Minibinder variants against stage V sporulation protein AE

The starting design is a 64-residue, three-helix minibinder directed at stage V sporulation protein AE from Bacillota.

Target: MAKKRVIVVTDGDGRAKAAARQAARNLGLHYIERSAGTPTLTSGAALAAMAKQAPVEPVIVMFDDHGKKGKGLGERALEEFAADPEIEIVGAVAVASNTKSDRPVTVDESVTKEGEVTGGPVGKSGSPEPPGHKRLEGDTVGILSRLEIPKIVGVGDLGKMDSQDAVEKGALITTRAIREILDEQQM

Starting design: SLIEEVRALAEIYMEAMDKAEAGEEDDDLDDEYEELLDELEERFGDEDEFYDLLLRFVTELMAQ

Structure prediction before any mutation:
Amino acid sequence: MAKKRVIVVTDGDGRAKAAARQAARNLGLHYIERSAGTPTLTSGAALAAMAKQAPVEPVIVMFDDHGKKGKGLGERALEEFAADPEIEIVGAVAVASNTKSDRPVTVDESVTKEGEVTGGPVGKSGSPEPPGHKRLEGDTVGILSRLEIPKIVGVGDLGKMDSQDAVEKGALITTRAIREILDEQQM
Amino acid sequence: SLIEEVRALAEIYMEAMDKAEAGEEDDDLDDEYEELLDELEERFGDEDEFYDLLLRFVTELMAQ
Repeated sequence: MAKKRVIVVTDGDGRAKAAARQAARNLGLHYIERSAGTPTLTSGAALAAMAKQAPVEPVIVMFDDHGKKGKGLGERALEEFAADPEIEIVGAVAVASNTKSDRPVTVDESVTKEGEVTGGPVGKSGSPEPPGHKRLEGDTVGILSRLEIPKIVGVGDLGKMDSQDAVEKGALITTRAIREILDEQQM
Repeated sequence: SLIEEVRALAEIYMEAMDKAEAGEEDDDLDDEYEELLDELEERFGDEDEFYDLLLRFVTELMAQ
């Protein structure tokens, strides 16, 4: 049974969706517009169906809790989405925020606001966290640890990061984060 | 009523999403949605009940 390959992004607000859309355009990928929104308001089953119909792989799908502590709508949708046996999550872009999440995630690397790859987490601005920090704090990131995702790339606030990820500049940090996943998966 | 206002919020979300899918994204409408969302969440009081209701209305609108 062939699986549809997907990249998950843990953000959904207006700036983040514009950045994800631009990054998909830059990379020739398909982005599920209905996955955007804060919080996620499309069911995981519906999003899986949309992803499986997409013309190219991997497909970019967003999930967002709007800062809700505990199990928000984004986590609920992602849990349902990931349970579909025809979906393969090949990577995640874990978006840092000032959200008071009680479940941060370990990232494999991050892309800084300067466009550099670093081995540790970043904060909302896209600046590296101090040495010794292993986990990225953000909206909806806690579930990523449970999904056995082979590559998790940390980033700051999509579409922002001191204007370095602005759509007018090409959403370059968002694009680089997705490219890191594509390169790791030889796509 | 407050419930009617949550339904109106769901309608704004659907309008913004329909525009985005048509390639006619509307940043002002997105900002309006997010601002009203925060206001109603605060006024509603019960966060879980608020989001369950909002999800229900959006789901109903998607089914039309």

Helix 1 lies against the target's Glu33, Arg34 and Ala36, and helix 2 meets its Lys17, Thr38 and His66. Helix 3 covers target Pro39, Leu41 and Leu73, with salt bridges to Lys68 and Arg76. All structures and binding changes here are computed, not measured. Swapped residues are always the binder's, and the starting design is the first lead.

Variant 1. Glutamine, tyrosine and alanine go in place of Glu47, Asp48 and Met62. The two acids met target Lys68, and the methionine touched target Thr42. Once these swaps are made, the binder is predicted to bind much more loosely. The pose shifts, Tyr48 rests on target Arg76, and the other two lose steady contact. Removing both acids beside Lys68 may contribute.

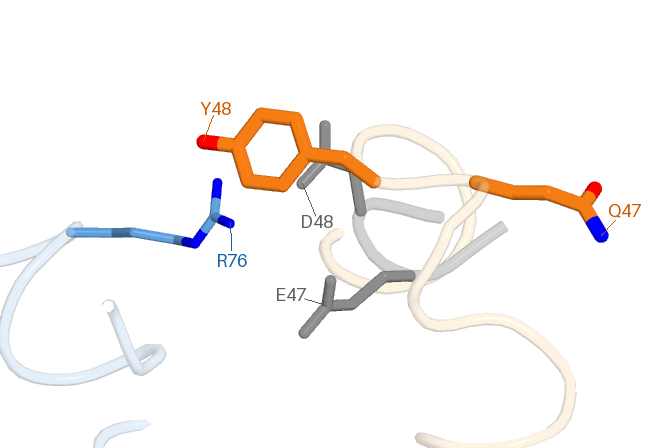
Tyr48 and Gln47 near target Arg76, with the old binder overlaid on the new pose; old side chains are gray, new ones orange and target residues blue. Here and below, any dashes link polar atoms that lie close in one sampled model; only those that persist from model to model count as bonds in the text.

Variant 2. Histidine, tryptophan and glutamate go in place of Glu21, Glu34 and Asp48, which respectively paired with target Arg34, hydrogen-bonded to the Gly14 backbone and paired with Lys68. Following these swaps, the binder is expected to bind far less tightly. No reliable pose emerges. Lost charge pairing or tryptophan's bulk could be responsible.

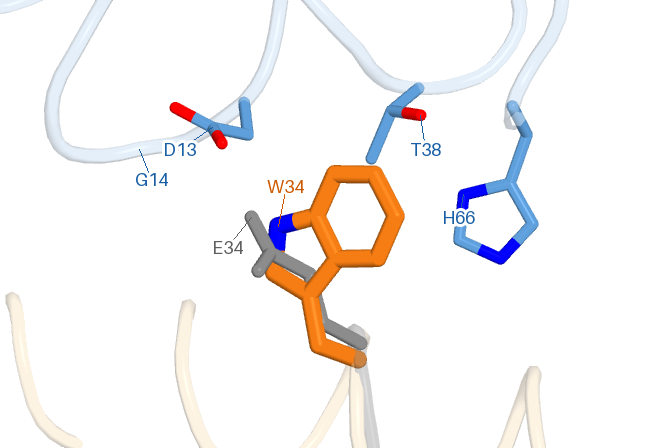
Trp34, overlaid on the earlier pose, with target Asp13, Gly14, Thr38 and His66.

Variant 3. Phenylalanine goes in place of both Tyr51, which touched target Pro39 and Leu73, and Leu55, which touched Leu41 and Leu73. Predicted affinity stands above the current lead's, and this variant takes over. Phe51 meets target Pro39 and His66, while Phe55 adds Ser43 to its contacts. Together, the nonpolar rings probably fit this largely hydrophobic patch better.

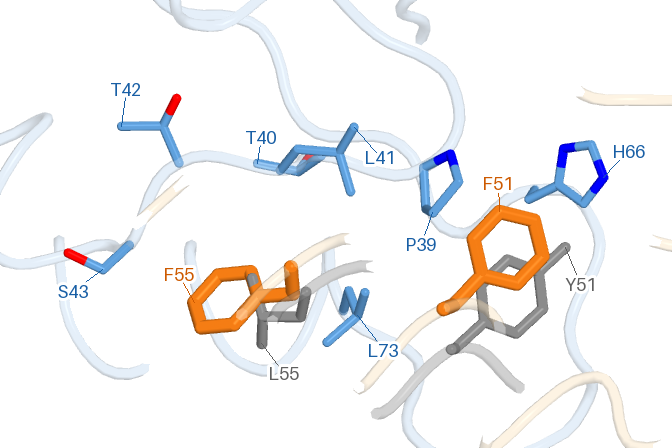
Phe51 and Phe55 with target Pro39, Leu41, Ser43, His66 and Leu73.

Variant 4. Arginine goes in place of Met17, which lay against target Arg34, and proline in place of Glu25, which paired with target Arg21 and Arg25. With both in, modelled binding is much looser. The binder has no dependable placement. Arg17 may repel target Arg34, and proline cannot keep the loop's salt bridges.

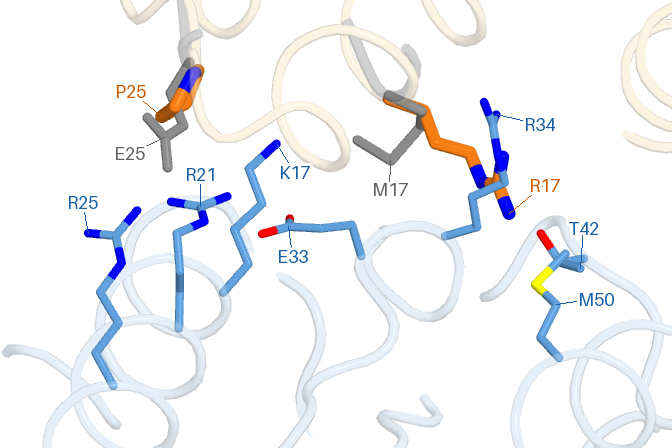
Pro25 and Arg17, overlaid on the earlier pose, with target Arg21, Arg25, Glu33 and Arg34.

Variant 5. Leucine goes in place of Tyr13, which touched target Leu41 and hydrogen-bonded to the Ala36 backbone. Following this swap, the binder is expected to hold far less tightly. It docks differently, with Leu13 against target Pro39 and His66. Hydrophobicity alone seems insufficient to maintain the original seating.

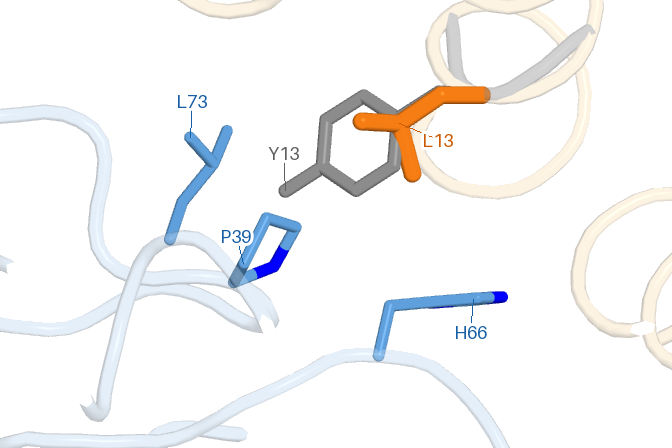
Leu13 with target Pro39, His66 and Leu73, the old binder overlaid on the new pose.

Variant 6. Proline, alanine and tyrosine go in place of Glu21, Asp52 and Phe55. Glu21 paired with target Arg34, Asp52 grazed Leu73 and Arg76, and Phe55 covered Leu41, Ser43 and Leu73. Computed affinity falls far below the current lead's. The pose shifts, and although Tyr55 hydrogen-bonds to the target's Ser43 backbone, Pro21 and Ala52 make no lasting contact. Proline removes a salt bridge and may distort helix 1, but its share is not isolated.

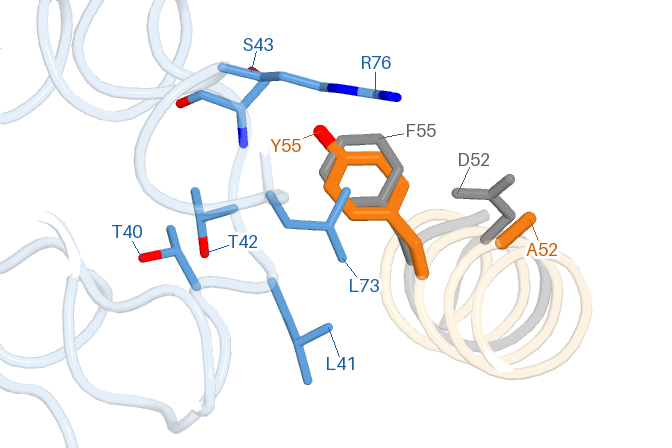
Tyr55 and Ala52 with target Leu41, Ser43, Leu73 and Arg76.

Variant 7. Isoleucine goes in place of Asp30, a salt-bridge partner of target Lys17. Once it is in, the binder is predicted to bind about as before, and the lead stays. Ile30 lies against the lysine, so nonpolar contact may offset the lost charge pair.

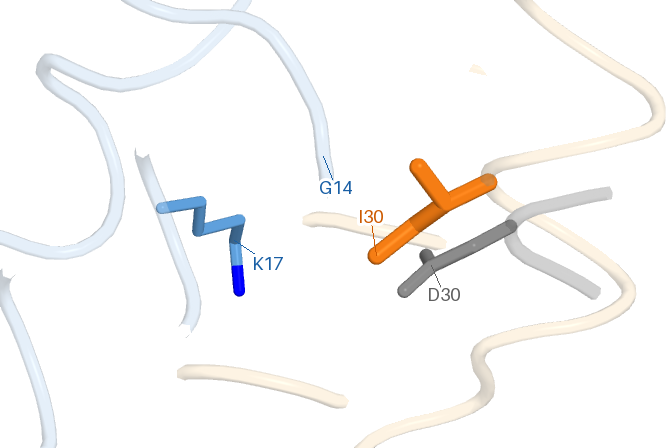
Ile30 with target Gly14 and Lys17.

Variant 8. Aspartate goes in place of Ala20, which touched target Glu33. Following this swap, the binder is expected to bind more tightly, and it becomes the current lead. Asp20 forms salt bridges with target Lys17 and Arg21, which apparently outweigh the like charge of nearby Glu33. Helix 2 also adjusts its contacts with target Thr38 and His66.

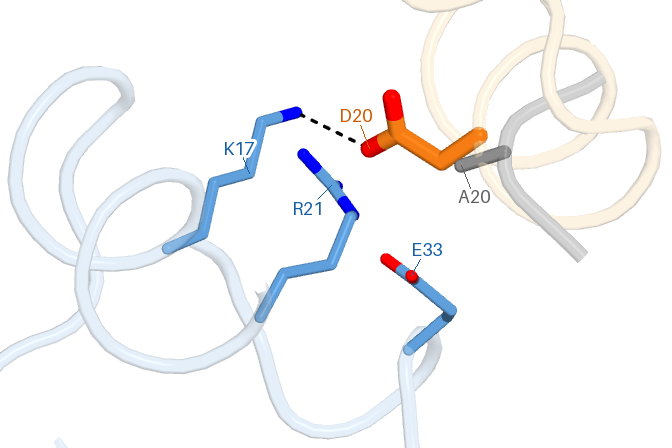
Asp20 with target Lys17, Arg21 and Glu33.

Variant 9. Lysine goes in place of Met62, which touched target Thr42. Predicted affinity stands about level with the current lead's, so the swap is not kept. Lys62 hydrogen-bonds to target Thr42 and the Leu41 backbone, while binder Tyr13 loses its bond to Ala36. Gains and losses may cancel.

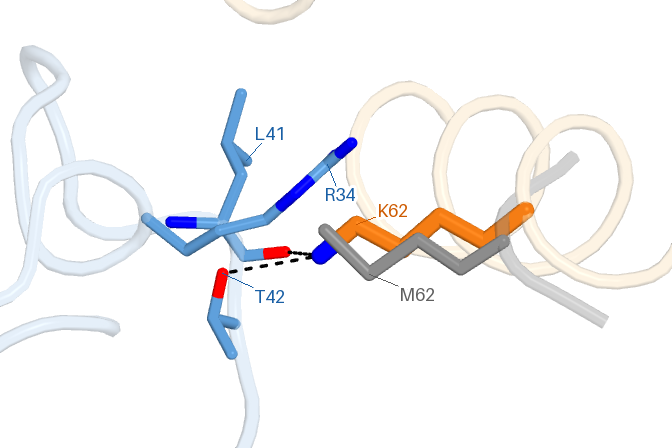
Lys62 with target Arg34, Leu41 and Thr42.

Variant 10. Glutamine goes in place of Tyr13, the ring that touched target Leu41 and bonded to Ala36. With this change, modelled binding is much looser, and no trustworthy pose is found. As neither leucine nor glutamine substitutes, a flat ring against Leu41 may be what matters.

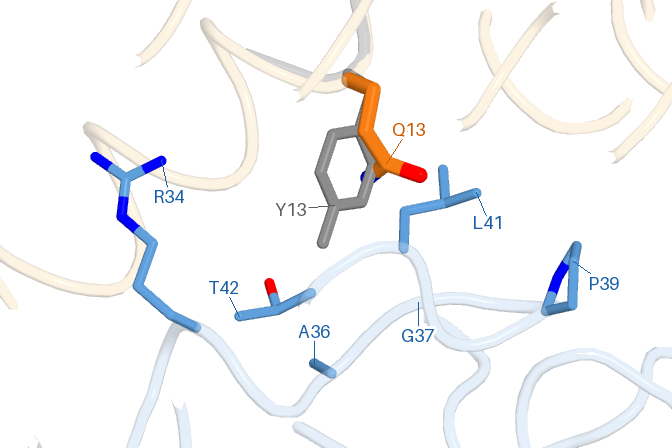
Gln13, overlaid on the earlier pose, with target Ala36, Gly37, Pro39 and Leu41.

Variant 11. Glutamine goes in place of Met17, which lay against target Arg34 and Ala36. Following the swap, the binder is expected to bind about as tightly as the current lead, which stays. Gln17 keeps the Arg34 contact and hydrogen-bonds to the Ala36 backbone, perhaps just repaying the cost of shedding water from its amide.

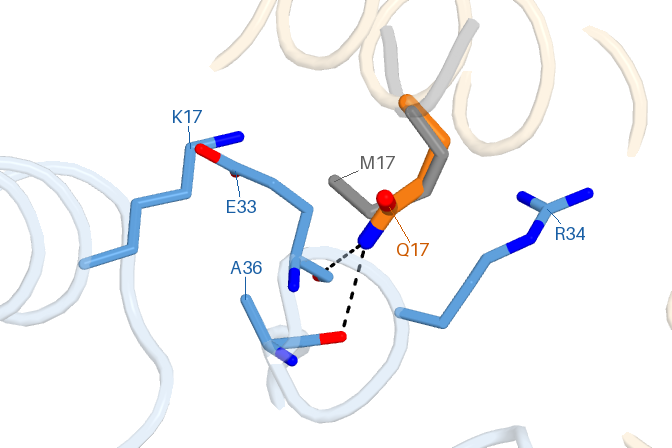
Gln17 with target Lys17, Glu33, Arg34 and Ala36.

Variant 12. Arginine goes in place of Glu11, which had no regular target partner. Computed affinity is roughly level with the current lead's, and the swap is dropped. Arg11 also finds no partner, which likely explains why reversing the charge matters so little.

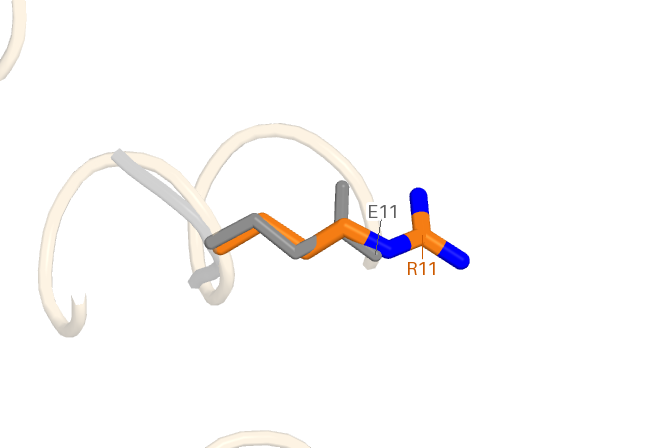
Arg11, with no target residue close enough to draw.

Variant 13. Alanine, lysine and leucine go in place of Leu37, Glu41 and Val58. Leu37 rested on target His66, Glu41 only brushed it, and Val58 touched target Leu41. Once these are in, the binder is predicted to bind much more loosely. Its placement is uncertain. Lost packing on His66, added positive charge or crowding at Leu41 could each contribute.

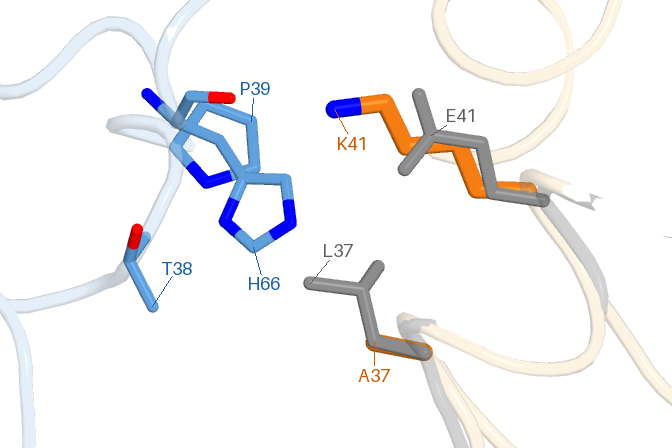
Ala37 and Lys41, overlaid on the earlier pose, with target Thr38, Pro39 and His66.

Variant 14. Histidine, glutamine and methionine go in place of Tyr13, Met17 and Glu41. Tyr13 met target Leu41 and Ala36, Met17 met Arg34 and Ala36, and Glu41 brushed His66. Following these swaps, the binder is expected to bind more tightly, and it becomes the current lead. His13 keeps a ring on target Leu41, Gln17 hydrogen-bonds to Arg34 and the backbones of Arg34 and Ala36, and Met41 settles against His66. Gln17 alone changed little, so the gain presumably needs one or both of the other swaps.

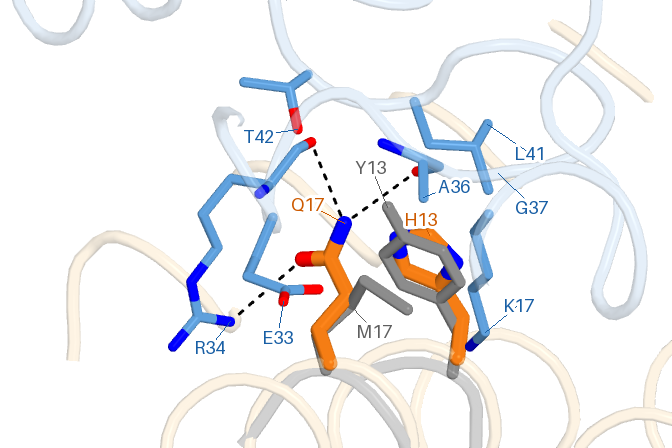
Gln17 and His13 with target Glu33, Arg34, Ala36 and Leu41.

Variant 15. Alanine goes in place of Glu4, which made no sustained target contact. Predicted affinity stands about level with the current lead's, which is retained. Ala4 likewise stays clear of the target, consistent with the lack of effect.

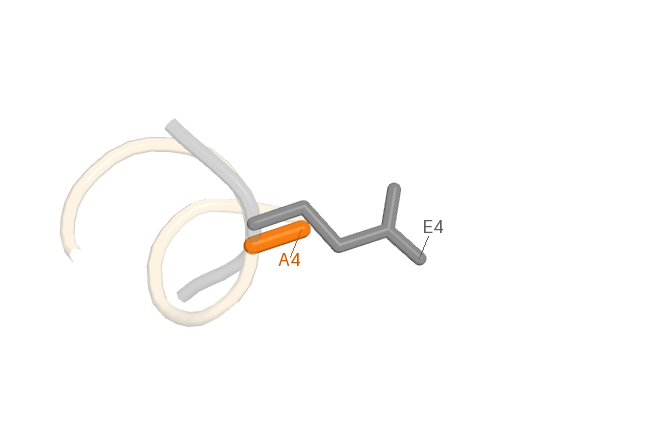
Ala4, with no target residue near enough to draw.

The best design is variant 14, carrying His13, Gln17, Asp20, Met41, Phe51 and Phe55. Its modelled interface is confident, and it is predicted to bind far more tightly than the start.

Final design: SLIEEVRALAEIHMEAQDKDEAGEEDDDLDDEYEELLDELMERFGDEDEFFDLLFRFVTELMAQ

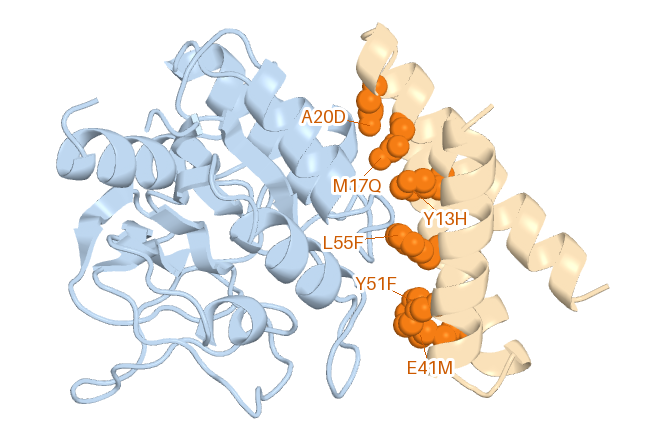
The final complex, with the target pale blue, the binder pale orange and side chains that differ from the start as orange spheres.

The predictions favor a nonpolar center flanked by acids. Binder Phe51, Leu54, Phe55 and Val58 cover target Pro39, Leu41 and Leu73, while Leu37 and Met41 rest on His66. Binder position 13 appears to need a ring, tyrosine or, in the combination tried, histidine; position 17 accepts methionine or glutamine. Aspartate at 20 suits target Lys17 and Arg21. The design also retains Asp18 and Glu21 for target Arg34, Glu25 for Arg21 and Arg25, and Asp48 and Asp52 for Lys68 and Arg76, although none is tested alone. Binder positions 4, 11, 30 and 62 tolerate the single swaps tried.

The clearest changes to avoid are leucine and glutamine at 13. On the weaker evidence of combined swaps, the predictions also discourage proline at 21 or 25, positive charge at 17 or 41, bulk at 34, and stripping the acids that face the target's lysines and arginines.